The starting design is a 92-residue minibinder that rests its second and third helices against an HTH luxR-type domain-containing protein from Bacillales. Every structure and binding outcome here is computed; nothing has been measured.

Target sequence: MKSDGKEYGLTKRELEILNLLSQGIRYKTIASKLYLSNGTVRNYASTLYDKLEVKNQEEAVQKARDTGLLS

Starting binder: HKISKKLRKEAIKAADKSIKFLKKFIKKEPKKEQLAEDAINDLNVLKKNAKKNRKAKVIESAEAIINLFKRIGLAKSKEGKRIKKLYKELIN

Backbone model:
Amino acid sequence: MKSDGKEYGLTKRELEILNLLSQGIRYKTIASKLYLSNGTVRNYASTLYDKLEVKNQEEAVQKARDTGLLS
Amino acid sequence: HKISKKLRKEAIKAADKSIKFLKKFIKKEPKKEQLAEDAINDLNVLKKNAKKNRKAKVIESAEAIINLFKRIGLAKSKEGKRIKKLYKELIN
Repeated sequence: MKSDGKEYGLTKRELEILNLLSQGIRYKTIASKLYLSNGTVRNYASTLYDKLEVKNQEEAVQKARDTGLLS
Repeated sequence: HKISKKLRKEAIKAADKSIKFLKKFIKKEPKKEQLAEDAINDLNVLKKNAKKNRKAKVIESAEAIINLFKRIGLAKSKEGKRIKKLYKELIN
């Protein structure tokens, strides 16, 4: 593991969701896996996009690959 | 689809109080820490969108928070009732 996301202020949960998004897993499936509502997953996604300073999922996944946030 | 100035202030205040409560709640109920942190995340998103006057997004966050409060046993708490009241005012 290269990074735990502290330099971006990512929490453990936000990293977990970013990893699932990078695997192409849909929000609905992420919500089911983590026992969360779709709204909560969207809120986590919004928060991590803000922290990564990106606009959308595709940019977030690319930035995570570029900076070693993926495991 | 704007939020009144009064309701925006109410939403931000309710979120701040609920976040403070949940941080103390985690110390008392560590086994529910992750769900309480999920709720804190949603409360921070609610605040941000209330400041930006994004009514639909504030409503979405309020619904998620109500669900999380039910799951951690806080639906009937002062904080849970306050979020539910806020939600009812938002959807009016």

From helix 2, the binder's Gln34 and Asp38 meet target Arg13, Asn41 lies on Tyr44, Asp42 and Val45 sit by Asn43, and Lys48 forms a salt bridge with Asp50. From helix 3, Glu60 touches target Gly39, Ser61 hydrogen-bonds to Asn43, and Arg71 reaches Tyr35, in a loop that continues through Leu36 and Ser37. All substitutions are in the binder, each mutant being built from and compared with the best design so far.

## Position 67

What happens when Asn67, on helix 3, changes to Phe?

The result is a predicted gain. Asn67 has no lasting contact with the target, whereas Phe packs against Leu36 in the target's loop. The ring probably helps by shielding that hydrophobic side chain from water. Phe67 is carried forward.

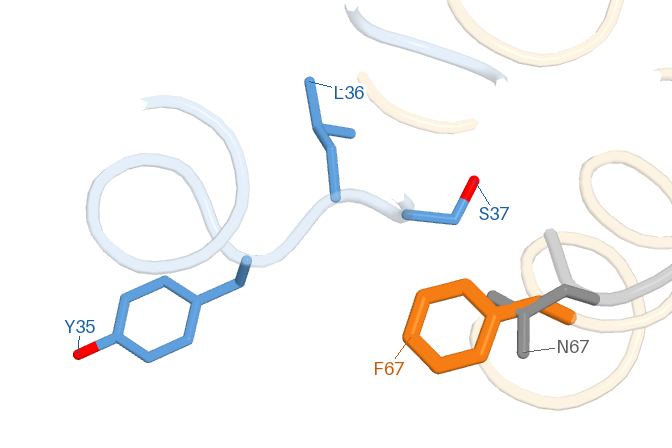
Asn67 to Phe beside Tyr35, Leu36 and Ser37, with the old side chain gray, the new one orange and the target's residues blue. The close-ups each come from a single predicted structure, whose polar contacts are dashed; a bond that most other predictions lack is treated as absent in the text.

## Position 41

How does the complex respond to Asn41 to Trp, on helix 2?

It is predicted to be greatly destabilized. Asn41 packs on target Tyr44 and hydrogen-bonds to Thr47; Trp lies against Asn43 and Tyr44 but gives up that bond. The binder's Asp42 also loses its hydrogen bond to Asn43, Val45 its packing there, and Lys48 its salt bridge. The double ring may be too bulky for this site, and Asn41 stays.

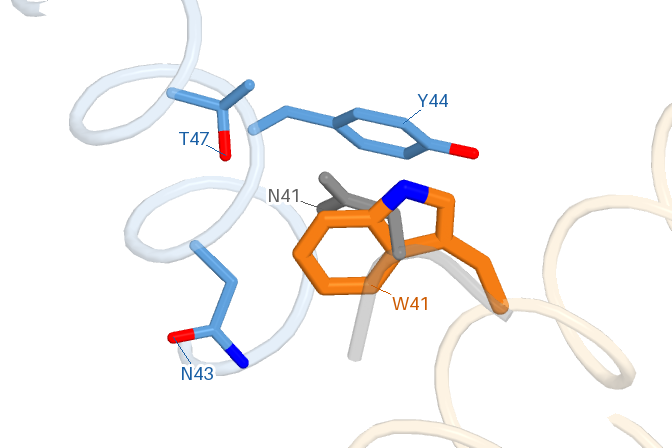
Asn41 to Trp, with target Asn43, Tyr44 and Thr47.

## Position 45

What does Val45 to Phe do, one turn further along helix 2?

Predicted binding is about the same. Val touches target Asn43, and Phe extends to Ser46 and Thr47 as well. However, the binder's Asn41 loses its hydrogen bond to Thr47 and Lys48 its salt bridge to Asp50, so new packing may merely offset lost polar contacts. Val45 remains.

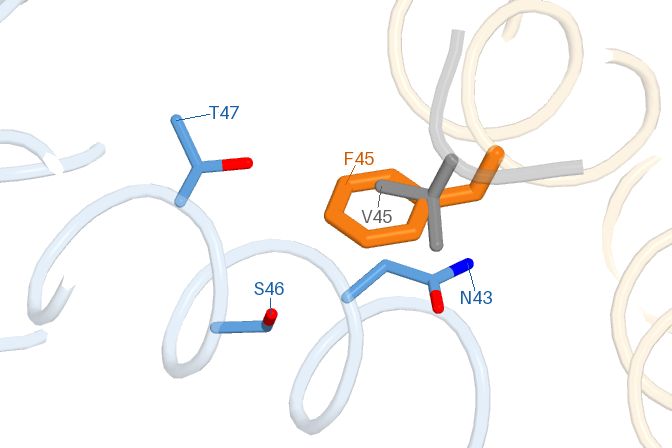
Val45 to Phe, with target Asn43, Ser46 and Thr47.

## Positions 64 and 71

What follows from pairing Ala64 to Gln with Arg71 to Ser, both on helix 3?

A large predicted loss follows, and the mutant cannot be placed reliably on the target. Ala64 had packed against target Gly39, while Arg71 lay on Tyr35 and hydrogen-bonded to its backbone. Gln might crowd the close approach to glycine, or Ser might be too short to reach the loop. The causes cannot be separated, and neither substitution is kept.

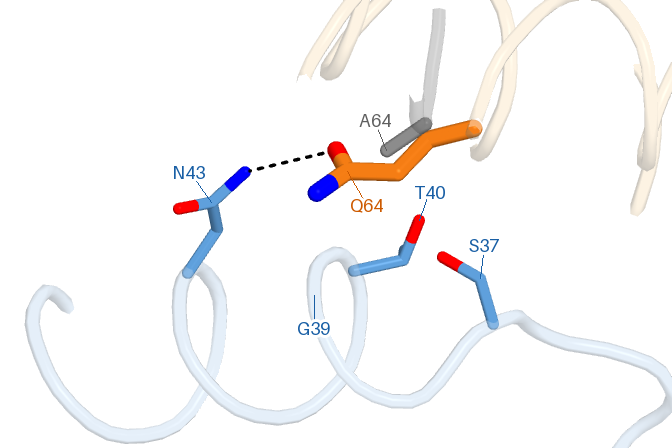
Ala64 to Gln, with target Ser37, Gly39, Thr40 and Asn43.

## Positions 38 and 67

How does a mutant with Asp38 to Glu and Phe67 to Tyr fare?

The pair is predicted to destabilize the complex severely, leaving no trustworthy bound arrangement. Asp38, on helix 2, forms a salt bridge with target Arg13, hydrogen-bonds to Tyr44 and packs against Leu36 and Tyr44. Glu keeps the charge, but its extra carbon could misalign that network. Tyr meanwhile adds a polar hydroxyl to the ring that covered Leu36. Either could be responsible, and both are dropped.

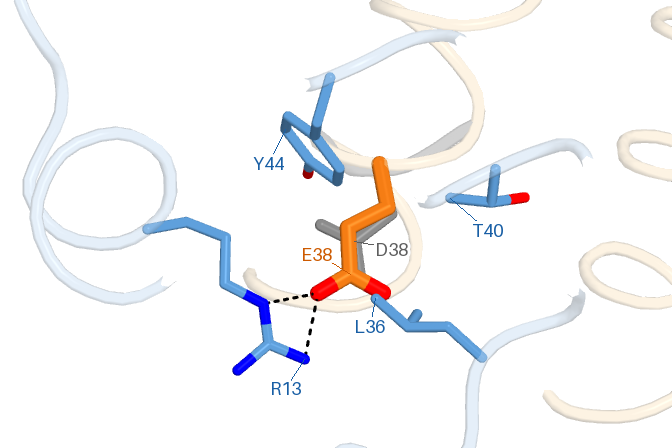
Asp38 to Glu, with target Arg13, Leu36, Thr40 and Tyr44.

## Positions 61 and 67

What if Phe67 to Tyr comes with Ser61 to Ala instead?

This gives a clear predicted loss. Without a hydroxyl, Ala61 cannot make serine's hydrogen bond to target Asn43 and only grazes it. Tyr67 packs on Ser37 in place of Leu36, and the binder's Glu60 leaves Gly39. Both mutants containing Tyr67 do worse, which casts suspicion on it, though neither tests it alone. Ser61 and Phe67 stay.

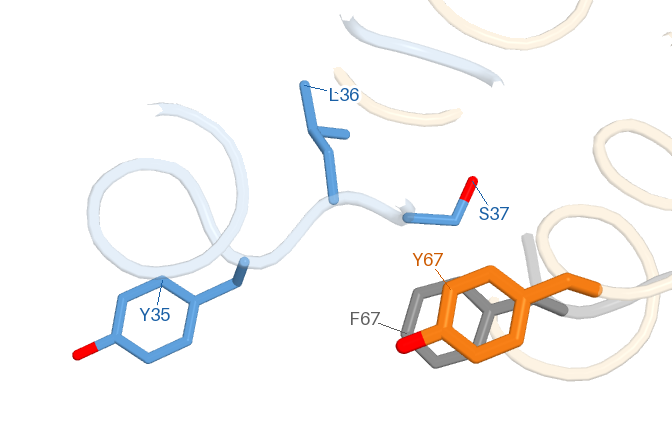
Phe67 to Tyr, with target Tyr35, Leu36 and Ser37.

## Positions 34 and 42

What is the effect of Gln34 to His together with Asp42 to Ile, on helix 2?

The predicted loss is large, and no binding mode emerges with confidence. Gln34 had packed on target Arg13, and Asp42 had hydrogen-bonded to Thr40 and Asn43. The side chain of Ile cannot form such bonds, which is a plausible cause, although His could also fit poorly against the arginine. The pair is discarded.

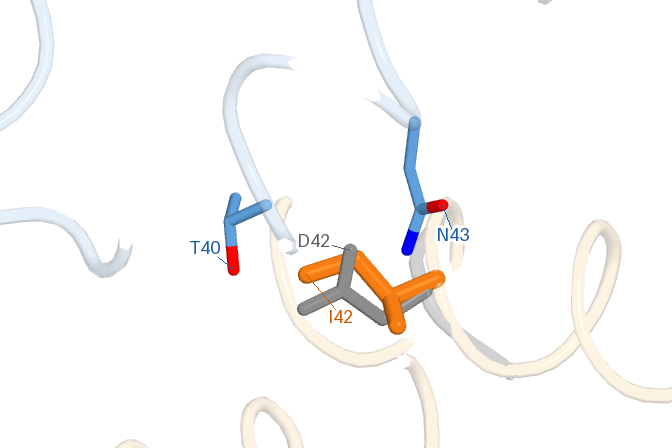
Asp42 to Ile beside target Thr40 and Asn43, with the mutant laid onto the earlier design's pose.

## Positions 41 and 64

What comes of combining Asn41 to Phe with Ala64 to Asn?

Together they are predicted to stabilize the complex. Phe41 gives up the hydrogen bond to target Thr47 and packs on Asn43 and Tyr44. Asn64 keeps alanine's contact with Gly39 and adds a hydrogen bond to Ser37. Elsewhere, the binder's Asp42 loses its bond to Asn43, Lys48 its salt bridge, and Glu60 its contact with Gly39.

The Trp41 mutant shared the losses at Asp42 and Lys48, so these alone seem unlikely to explain its result. Phe may fit better, Asn64 may supply the benefit, or both may contribute. This mutant becomes the best design so far.

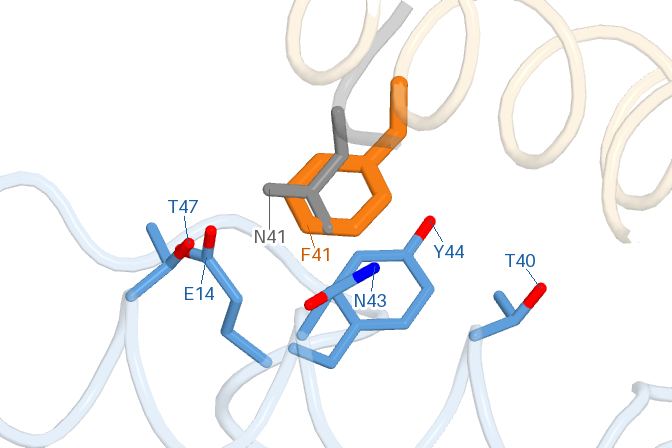
Asn41 to Phe, with target Glu14, Thr40, Asn43, Tyr44 and Thr47.

## Position 47

Does Lys47 to Ile, on the binder's helix 2, alter predicted binding?

Hardly at all. Neither side chain makes a persistent contact with the target, so the interface probably has little use for either the charge or the hydrophobic surface. Lys47 is retained.

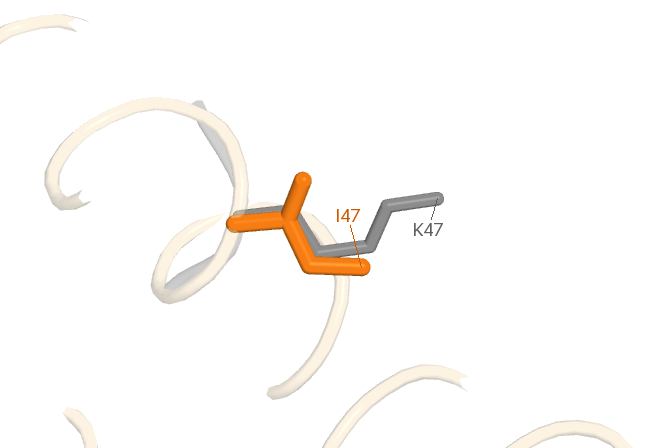
Lys47 to Ile, with no target residue near enough to draw.

## Position 71

What happens with Arg71 to Met?

The complex is predicted to be strongly destabilized, and its arrangement becomes uncertain. In the best design so far, Arg71 packs on target Tyr35, though without its original backbone hydrogen bond. Met is also long and flexible but lacks a polar tip, which may matter at this edge of the interface. Arg71 stays.

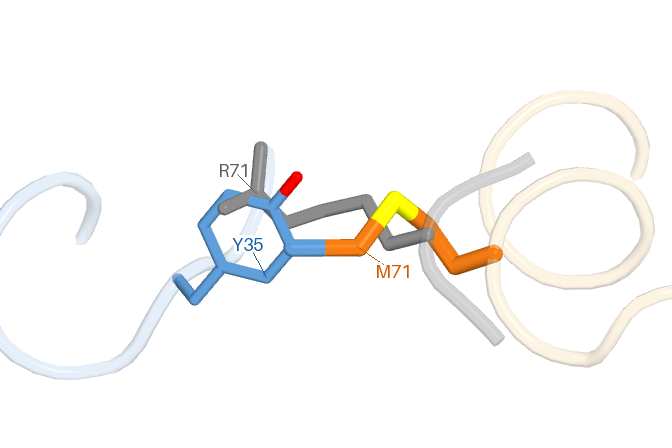
Arg71 to Met, with target Tyr35.

## Position 37

How does Glu37 to Val, on helix 2, compare?

The prediction is essentially unchanged. Glu only brushes target Tyr44, and so does Val. The position appears too peripheral for this change of charge and shape to count, and Glu37 is left in place.

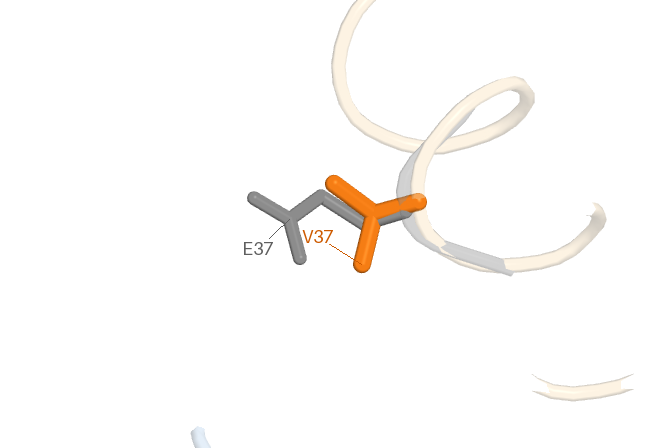
Glu37 to Val, with no target residue close enough to show.

## Position 41 again

What does Phe41 to Val do?

It brings a large predicted loss. Val still packs on target Asn43 and Tyr44, but the binder's Phe67 loses its contacts with Leu36 and Ser37, while Arg71 regains its bond to the Tyr35 backbone. These changes on the other helix suggest that the smaller side chain lets the binder shift. With Trp also faring badly, the site seems to need a particular size. Phe41 is kept.

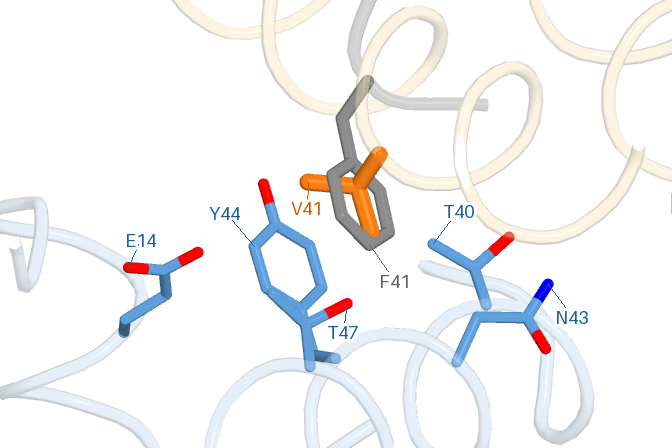
Phe41 to Val, with target Glu14, Thr40, Asn43, Tyr44 and Thr47.

## Position 71 again

And what about Arg71 to Gln?

This substitution is predicted to stabilize the complex. Arg packs on target Tyr35, whereas Gln scarcely touches it, so the contacts do not explain the gain. Given the result with Met, one possibility is that the position favors a fairly long polar side chain and needs no charge. Gln71 joins the best design so far.

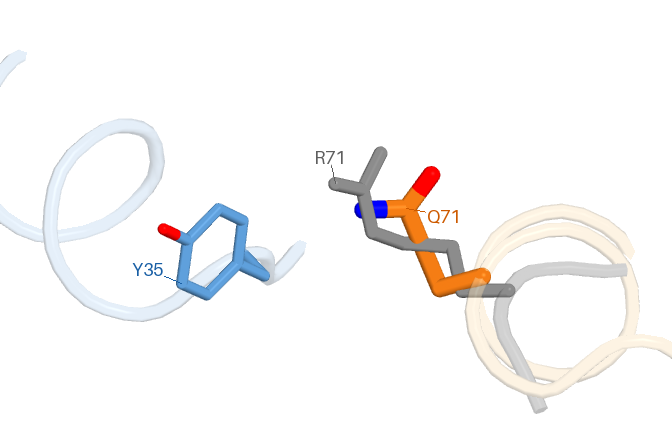
Arg71 to Gln, with target Tyr35.

## Positions 45 and 49

What results from Val45 to Phe alongside Asn49 to Asp, on helix 2?

There is no appreciable predicted gain or loss. Val45 now only skims target Asn43, and Phe packs against it more fully. Position 49 has no regular target contact as either Asn or Asp. As before, extra bulk at position 45 seems to buy little, and neither substitution is adopted.

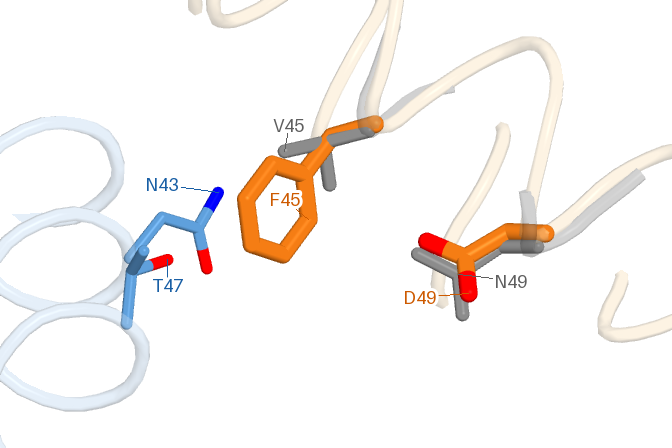
Val45 to Phe and Asn49 to Asp, with target Asn43 and Thr47.

## Positions 35 and 41

How does the binder fare with Leu35 to Tyr and Phe41 to Tyr?

It suffers a heavy predicted loss and has no dependable position on the target. The binder's Leu35, on helix 2, had lightly touched target Arg13, Leu34, Tyr35 and Leu36, while Phe41 packed on Asn43, Tyr44 and Thr47. A ring at 35 may crowd the loop, or a hydroxyl at 41 may be buried without a partner. The mutant cannot distinguish these explanations and is set aside.

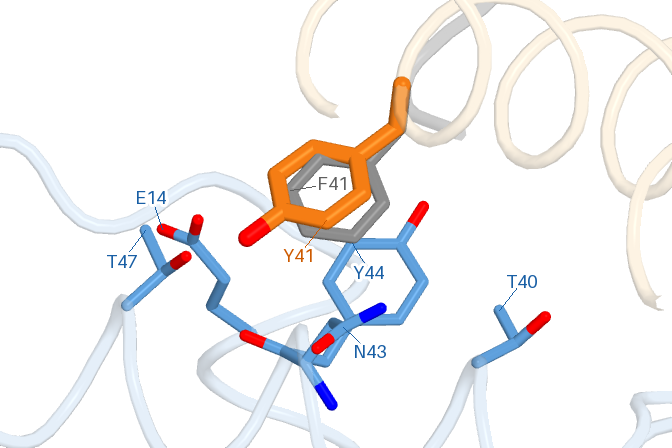
Phe41 to Tyr near target Glu14, Thr40, Asn43, Tyr44 and Thr47, with the mutant superimposed on the earlier design's pose.

## Position 72

What is the effect of Ile72 to Met, on helix 3?

It is predicted to destabilize the complex greatly. Neither residue holds a contact with the target, so the interface offers no explanation. Ile may support the binder's own helix packing in a way that the more flexible Met cannot. Ile72 stays.

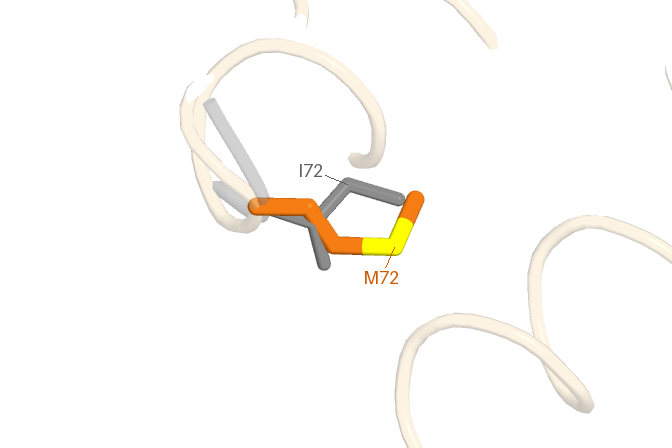
Ile72 to Met, with no target residue in drawing range.

## Positions 35 and 45

What happens when Leu35 to Glu accompanies Val45 to Leu?

The outcome is a large predicted loss. Glu35 loses leucine's light contacts with target Arg13 and residues 34 to 36, while Leu45 packs on Asn43 more fully than Val does. Since position 45 tolerates Phe, the likelier cause is the charge placed near a largely hydrophobic patch, though neither substitution is tested alone. Both are dropped.

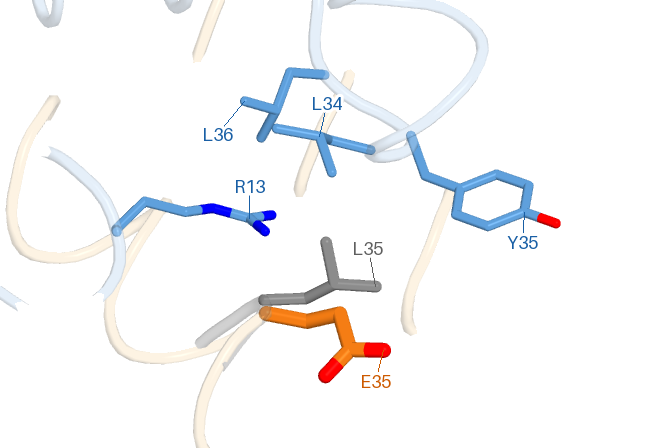
Leu35 to Glu, with target Arg13, Leu34, Tyr35 and Leu36.

## What the target favors

The best design overall carries Asn41 to Phe, Ala64 to Asn, Asn67 to Phe and Arg71 to Gln. It shows a large predicted gain over the start, and its interface is modelled with confidence.

Final binder: HKISKKLRKEAIKAADKSIKFLKKFIKKEPKKEQLAEDAIFDLNVLKKNAKKNRKAKVIESAENIIFLFKQIGLAKSKEGKRIKKLYKELIN

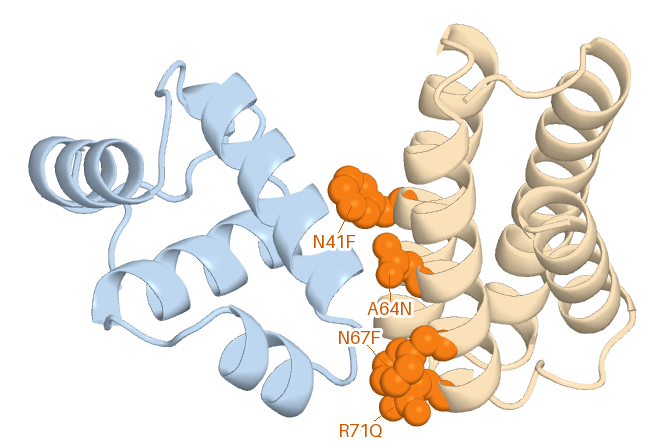
The whole final complex, with the target pale blue, the binder pale orange and side chains that differ from the start as orange spheres.

The predictions favor hydrophobic packing set among short polar side chains. On helix 2, Phe41 covers target Asn43, Tyr44 and Thr47. Asp38 pairs with Arg13 and hydrogen-bonds to Tyr44, Asp42 bonds to Thr40, and Gln34 rests on Arg13. On helix 3, Phe67 and Leu68 cover target Leu36, Asn64 bonds to Ser37 beside Gly39, and Glu60 forms a salt bridge with Arg42. Position 71 does best with Gln, despite little contact.

The substitutions tried at binder positions 37, 45, 47 and 49 offer no predicted advantage. The predictions argue against Trp or Val at 41 and Met at 71 or 72. Less certainly, because the evidence comes from paired substitutions, they favor keeping Leu35, Ser61 and the aspartates at 38 and 42, and avoiding Tyr in place of either interface phenylalanine.